Designing a minibinder against a bacterial exonuclease

The binder covers a stretch of the exonuclease surface built from several short helical segments and the loops beside them, where exposed hydrophobic side chains lie among charged ones. It is a 69-residue miniprotein that meets this surface with two helices. Every structure here is a model, and every rise, fall or tie in affinity is computed rather than measured.

Target sequence: MDFVSIDFETADYARESACSIGLVKYQNGKVTGTYYSLIRPPVLYIRPDFTDIHGLTADDVKDAPVFADIWESSVKPFVGDFTLVAHNASFDMGVLRAALAWYELPVPRLRHFCTLSMSRRIWPEFKYHALTALAKQFKITYNAHNALDDARTCGKLVLMAAEKTGNTSGLEELAAATGIRIRHL

Starting binder sequence: MTPEERRERARQLAPRIAFLRRQMDVWFGKVQAARAAGDTEAARRYRQIHLDVFDALRITEHDYAEPTE

The predicted pose of the binder on its target:
Amino acid sequence: MDFVSIDFETADYARESACSIGLVKYQNGKVTGTYYSLIRPPVLYIRPDFTDIHGLTADDVKDAPVFADIWESSVKPFVGDFTLVAHNASFDMGVLRAALAWYELPVPRLRHFCTLSMSRRIWPEFKYHALTALAKQFKITYNAHNALDDARTCGKLVLMAAEKTGNTSGLEELAAATGIRIRHL
Amino acid sequence: MTPEERRERARQLAPRIAFLRRQMDVWFGKVQAARAAGDTEAARRYRQIHLDVFDALRITEHDYAEPTE
């Protein structure tokens, strides 16, 4: 099981408005690295309702690097050619694409896999499949809506699904067994 | 799912996304009002609903974008 789980928090509904990123690298089913950064969004404003969700204010991110600053130096090298894993991956891939586009950076050909879609297939008996609901169901204590903790929790769901289905050798085997397609960015 | 089925699902889900975005504003407004009144119990209850609306919105946006998995 090799993958990088990713989570963004955003300043508002605009997809380019990332204000933090969390990455957790899994190699052979074990965490081998983590990365976290605050991000100064293109417009230095965070909607107060979004602050209520994730706790970040404009003051928190005013001196943070912009996404372009961390992409080449940190995020791209950390991810390498690993498949990206996210809970609701279309959201996080949308944020990634929009952040790169804002700074006129090329979008890499990375694979991605959605744990929301996976969890609906693996645990259809659960009523709710939001990350917070699954964490509560499995008694995973974490700081919800923190990008690093969300990314870590997302990675745990992959490992739990792999154990439940007996598909622990690779993410491709897990995807095939669950009928969940690995997609490209 | 066919392209036609995707478009029909999107038409069904788009009003829900708009509704949930309005509910974000409604419930955050209630959180702010309760905090201003010093009603910490109501503020905590309203914040939980606000968080639940946010989760529902993110789930609905997922289903809008790619519901075939």

At the start, the binder's first helix lies against the target's Tyr13 and its Arg47 to Asp52 stretch. The second runs from the target's Asp52 and Ile53, past Phe91 and Leu116, to Arg120 and Arg183. Replacements are always in the binder, and each variant is compared with the parent, the best design so far.

With Arg16 to Gly, Gln32 to Glu and Leu51 to Arg, predicted affinity is about the same. Binder positions 16 and 32 have no lasting target contact before or after. The new arginine rests on the target's Ile53, as leucine did, and adds a hydrogen bond to its backbone, but the set brings no net gain and is not kept.

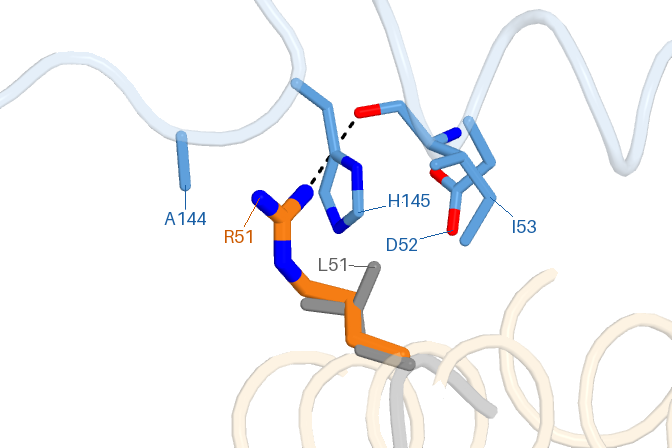
Leu51 to Arg near target Asp52, Ile53 and His145, with the old side chain gray, the new one orange and target residues blue. In every panel, a dashed line is a polar contact in that particular model; some don't hold up in repeat predictions, and the text doesn't count them.

Combining Arg21 to Val, Asp25 to Tyr and Phe54 to Glu makes predicted affinity far lower. No reliable bound arrangement emerges. In the parent, Arg21 lies against the target's Tyr13, Asp25 pairs with the target's Arg47, and Phe54 sits among the target's Phe50, Ile53 and His145. A charge in that largely hydrophobic spot is plausibly costly, though any of the replacements could contribute.

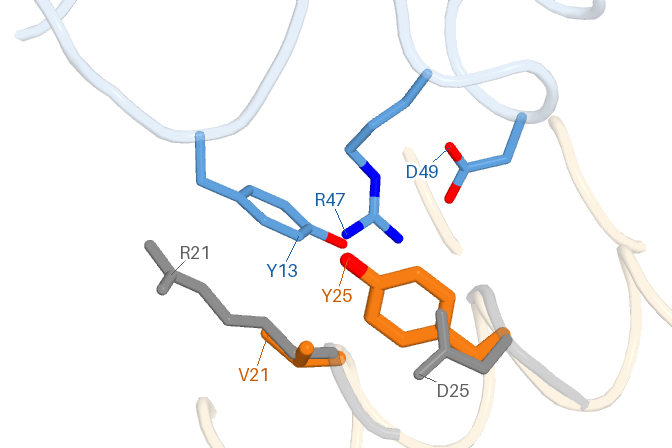
Asp25 to Tyr and Arg21 to Val, laid onto the parent's pose, with target Tyr13, Arg47 and Asp49.

For Arg21 to Lys, Leu51 to Arg and Asp63 to Tyr, predicted affinity is lower. The lysine and arginine preserve contact with the target's Tyr13 and Ile53, respectively, while the tyrosine turns a salt bridge with the target's Arg120 into a hydrogen bond. The binder's His50 also loses its hydrogen bond to target Asp52, and its Glu66 the salt bridge to target Arg183. These losses may add up.

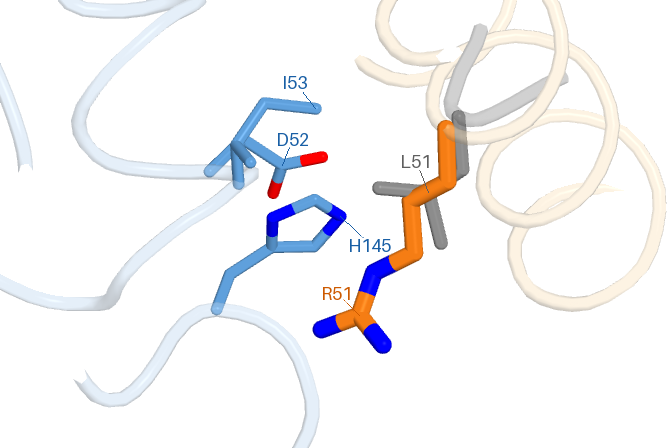
Leu51 to Arg with target Asp52, Ile53 and His145.

Phe28 to Leu, alone in the first helix, gives a far lower predicted affinity. Leucine touches the same target residues, Pro48, Asp49 and Asp52, so the contacts do not explain the drop. A broad, flat ring probably covers this helical patch better than a smaller, branched side chain.

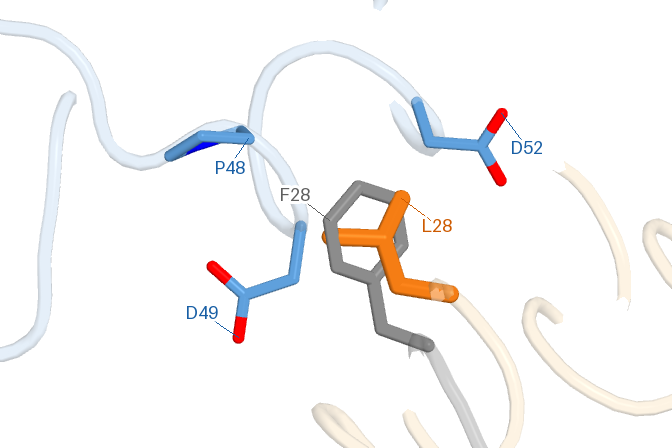
Phe28 to Leu with target Pro48, Asp49 and Asp52.

When Arg21 to Ile, Phe28 to His and Asp63 to Tyr come together, predicted affinity is far lower. Isoleucine still meets the target's Tyr13, and tyrosine hydrogen-bonds to the target's Arg120 in place of the salt bridge. Histidine stays on the target's Pro48 and Asp49 and hydrogen-bonds to Asp52, but that aspartate loses its salt bridge with binder Arg47 and its hydrogen bond with binder His50. A smaller, more polar ring may suit the patch poorly, although it is not tested alone.

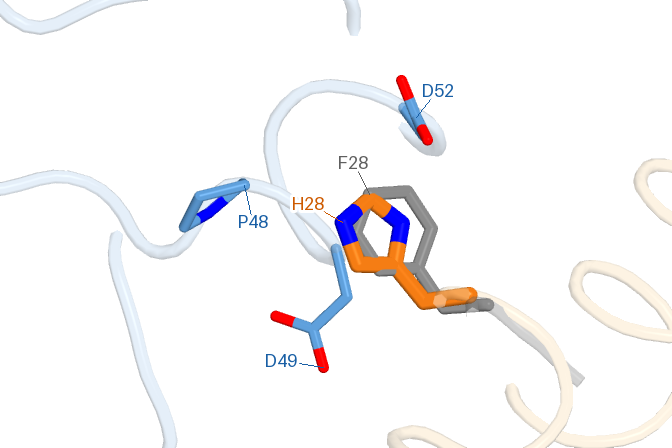
Phe28 to His with target Pro48, Asp49 and Asp52.

The variant with Phe28 to His, His50 to Asn and Arg58 to Tyr has far lower predicted affinity. It cannot be placed on the target with confidence. In the parent, Phe28 and His50 both contact the target's Asp49 and Asp52, while Arg58 lies along the target's Phe91. Disturbing both areas at once may leave too little to hold the binder in place.

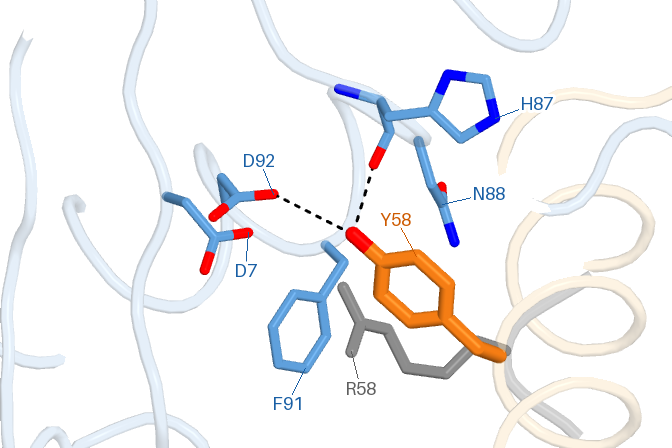
Arg58 to Tyr with target His87, Asn88, Phe91 and Asp92.

Asp63 to Tyr by itself leaves predicted affinity lower. The salt bridge to the target's Arg120 goes, and the tyrosine finds no stable partner. The neighboring binder His62 also loses its contact with target Leu116 and its hydrogen bond to target Ser117, suggesting that this end of the second helix sits less snugly in this parent.

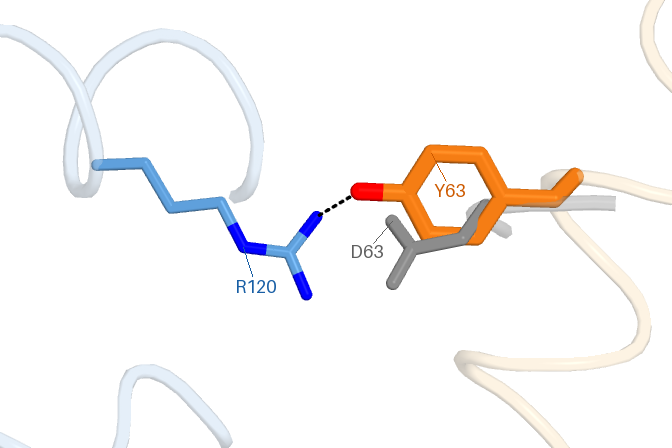
Asp63 to Tyr with target Arg120.

After the single replacement Leu51 to Ser, predicted affinity is lower. Leucine lies against the target's Ile53, whereas serine only grazes Ile53 and His145. The position probably needs a side chain long enough to cover that hydrophobic residue. Farther along the helix, the salt bridge from binder Glu66 to target Arg183 also disappears.

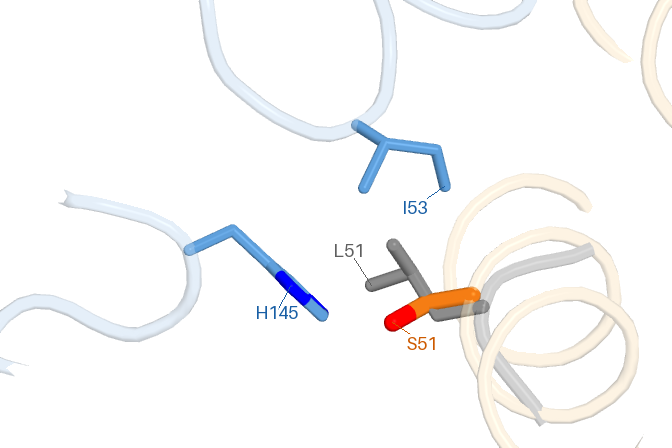
Leu51 to Ser with target Ile53 and His145.

Phe28 to Tyr, Asp55 to Asn and Asp63 to Asn together leave predicted affinity essentially unchanged. Tyrosine keeps a large ring on the target's Pro48, Asp49 and Asp52. The asparagines give up a hydrogen bond to target Thr132 and the salt bridge to target Arg120, while binder His62 gains a hydrogen bond to target Ser90. Either the lost bonds matter little or gains offset them. The parent stays.

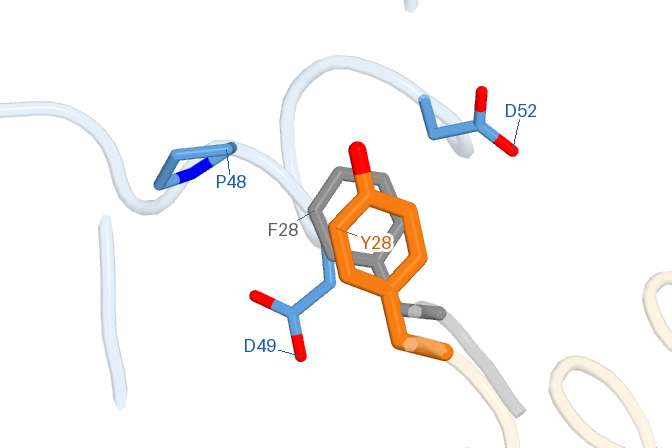
Phe28 to Tyr with target Pro48, Asp49 and Asp52.

With Arg47 to Lys, Leu51 to Gln and Arg58 to Ala, predicted affinity comes out lower. Lysine retains the salt bridge and backbone hydrogen bond to the target's Asp52 but no longer packs against it, and glutamine still reaches the target's Ile53. Alanine keeps a backbone hydrogen bond with the target's Asn88 but loses contact with Phe91. Thinner packing is a likely cause, since arginine offers a long hydrocarbon stem as well as a charge.

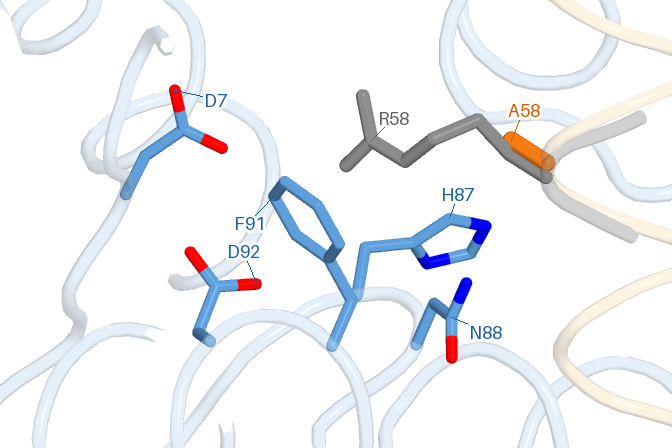
Arg58 to Ala with target His87, Asn88, Phe91 and Asp92.

Glu66 to Met makes no clear difference to predicted affinity. The salt bridge with the target's Arg183 is lost, and methionine forms no lasting contact instead. This pairing at the end of the second helix seems to contribute little, perhaps because water competes for it. The parent keeps its glutamate.

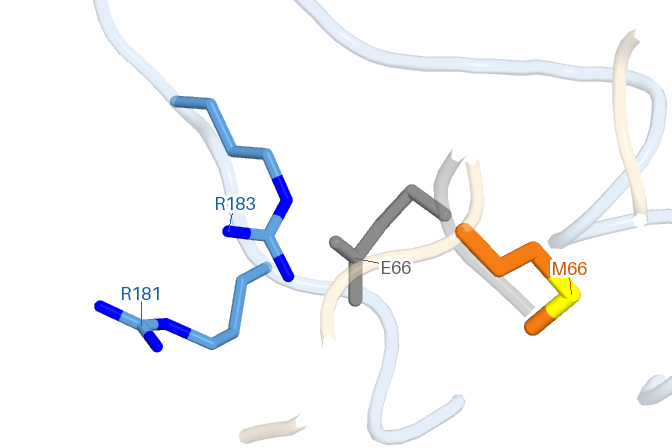
Glu66 to Met with target Arg181 and Arg183.

For the combination of Arg47 to Gln, Ala65 to Gly and Glu69 to Met, predicted affinity is lower. Glutamine still hydrogen-bonds to the target's Asp52 but, being neutral, cannot form the salt bridge. Binder positions 65 and 69 lose only glancing contacts. The missing charge may be responsible, though glycine could also loosen the helix.

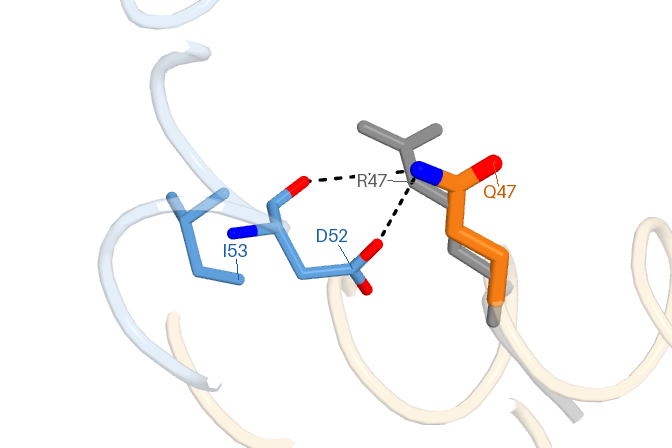
Arg47 to Gln with target Asp52 and Ile53.

Phe28 to Trp, made alone, gives higher predicted affinity. Tryptophan lies on the same target Pro48, Asp49 and Asp52, and the binder's His50 moves its hydrogen bond from target Asp52 to Asp49. The larger ring system probably covers more of the patch, which fits the tie for the tyrosine variant and the drops with leucine and histidine. This variant becomes the parent.

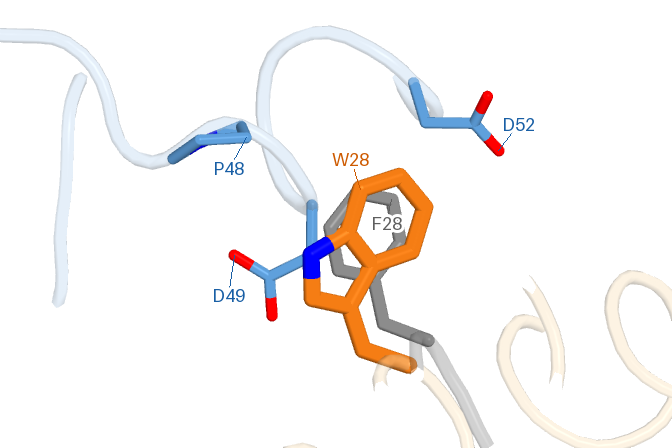
Phe28 to Trp with target Pro48, Asp49 and Asp52.

Adding Leu51 to Arg, Asp63 to Tyr and Pro67 to Val makes predicted affinity higher. Arg51 keeps the contact with the target's Ile53 and now forms a salt bridge and a backbone hydrogen bond with Asp52. Tyr63 hydrogen-bonds to the target's Arg120 instead of pairing by charge. Val67, like the proline, has no stable target contact, but may change how the helix ends. Nearby, binder His62 shifts from target Leu116 and Ser117 toward Ser90, and binder Glu61 meets target Phe91.

No replacement can take the credit alone. Earlier variants with Arg51 or Tyr63 brought no gain, so any benefit from them seems to depend on context. All three replacements join Trp28 in the new parent.

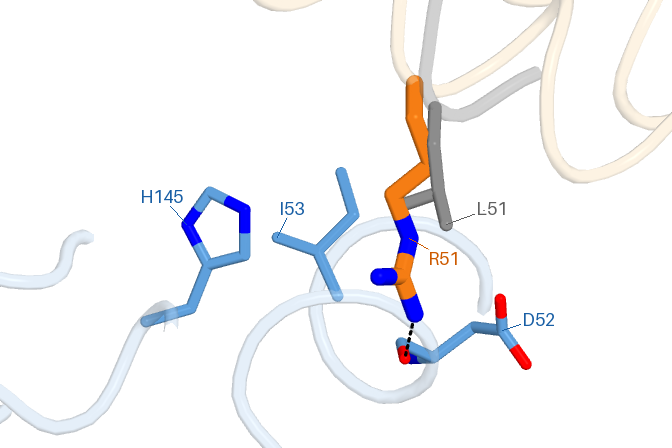
Leu51 to Arg with target Asp52, Ile53 and His145.

With Asp25 to Tyr, Glu61 to Gly and His62 to Arg, predicted affinity is far lower. Modelling finds no dependable placement for this variant. The parent's Asp25 pairs with the target's Arg47, its Glu61 rests on the target's Phe91, and its His62 nestles among the target's Asn88, Ala89, Ser90 and Cys114. Arginine may be too long for that niche, but the causes cannot be separated.

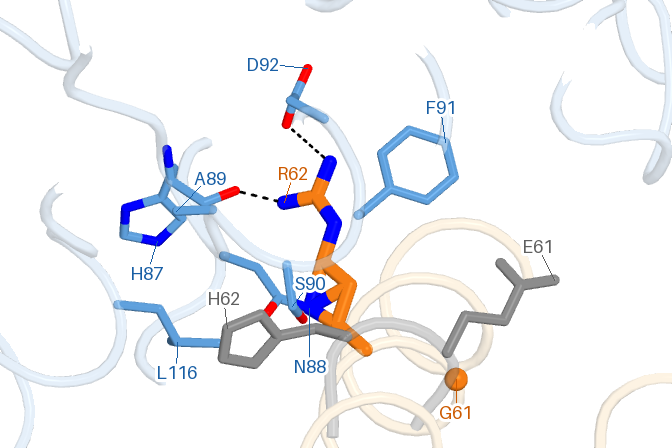
His62 to Arg and Glu61 to Gly with target Asn88, Ala89, Ser90, Phe91 and Leu116.

Leu57 to His on its own results in lower predicted affinity. Both side chains touch the target's Tyr13, but the more polar histidine is probably a poorer partner for that ring. The binder's Met24, Asp55 and Glu61 also lose contact with the target's Phe50, Ala130 and Phe91, respectively.

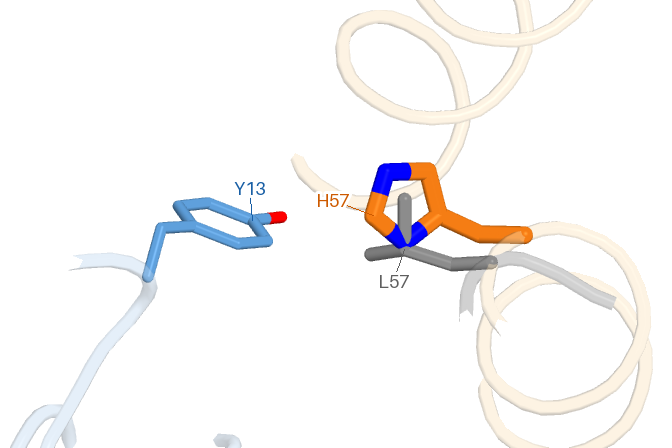
Leu57 to His with target Tyr13.

Under Arg21 to Tyr, Asp25 to Tyr and Arg58 to Met, predicted affinity is far lower. Tyr21 and Met58 preserve contact with the target's Tyr13 and Phe91, respectively. Tyr25 touches and hydrogen-bonds to the target's Arg47, but the salt bridge is gone. Every variant carrying Tyr25 falls sharply, which points to that charge pair, though the replacement never appears alone.

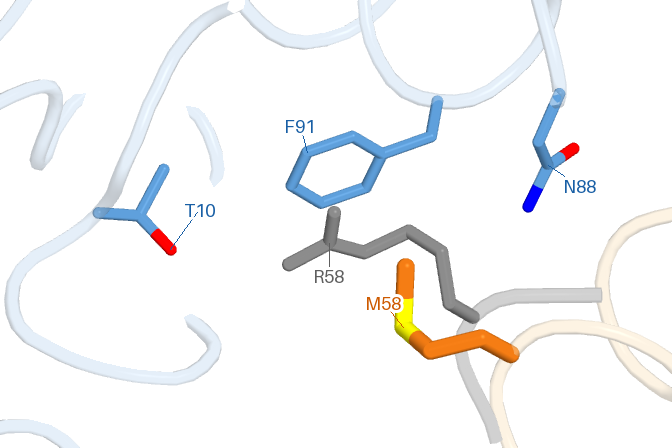
Arg58 to Met with target Thr10, Asn88 and Phe91.

The best design overall carries Phe28 to Trp, Leu51 to Arg, Asp63 to Tyr and Pro67 to Val. Its predicted affinity is far higher than the starting binder's, and its interface is modelled with confidence.

Final binder sequence: MTPEERRERARQLAPRIAFLRRQMDVWWGKVQAARAAGDTEAARRYRQIHRDVFDALRITEHYYAEVTE

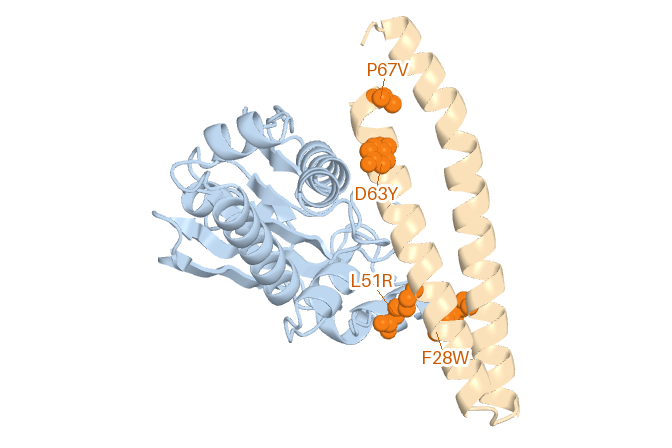
The whole final complex, with the target pale blue, the binder pale orange and side chains that differ from the start as orange spheres.

Against this target, the predictions most clearly favor a large aromatic side chain at binder position 28, with tryptophan the best tried, over the target's Pro48, Asp49 and Asp52. Single replacements also support a long side chain at binder position 51 to cover target Ile53, and a hydrophobic one at 57 beside target Tyr13.

Evidence from combined replacements is less certain. It favors keeping the binder's Arg47 and His50 near target Asp52, Asp25 opposite target Arg47, Arg21 on target Tyr13, Phe54 against target Phe50 and Ile53, Arg58 along target Phe91, and His62 beside target Asn88 and Ser90. The charge at binder position 66 appears dispensable, and tyrosine at 63 is favored only alongside the other retained replacements. The predictions argue against shrinking the side chain at binder position 28 or 51, putting histidine at 57, and, more tentatively, removing the charge at 25 or 47 or adding one at 54.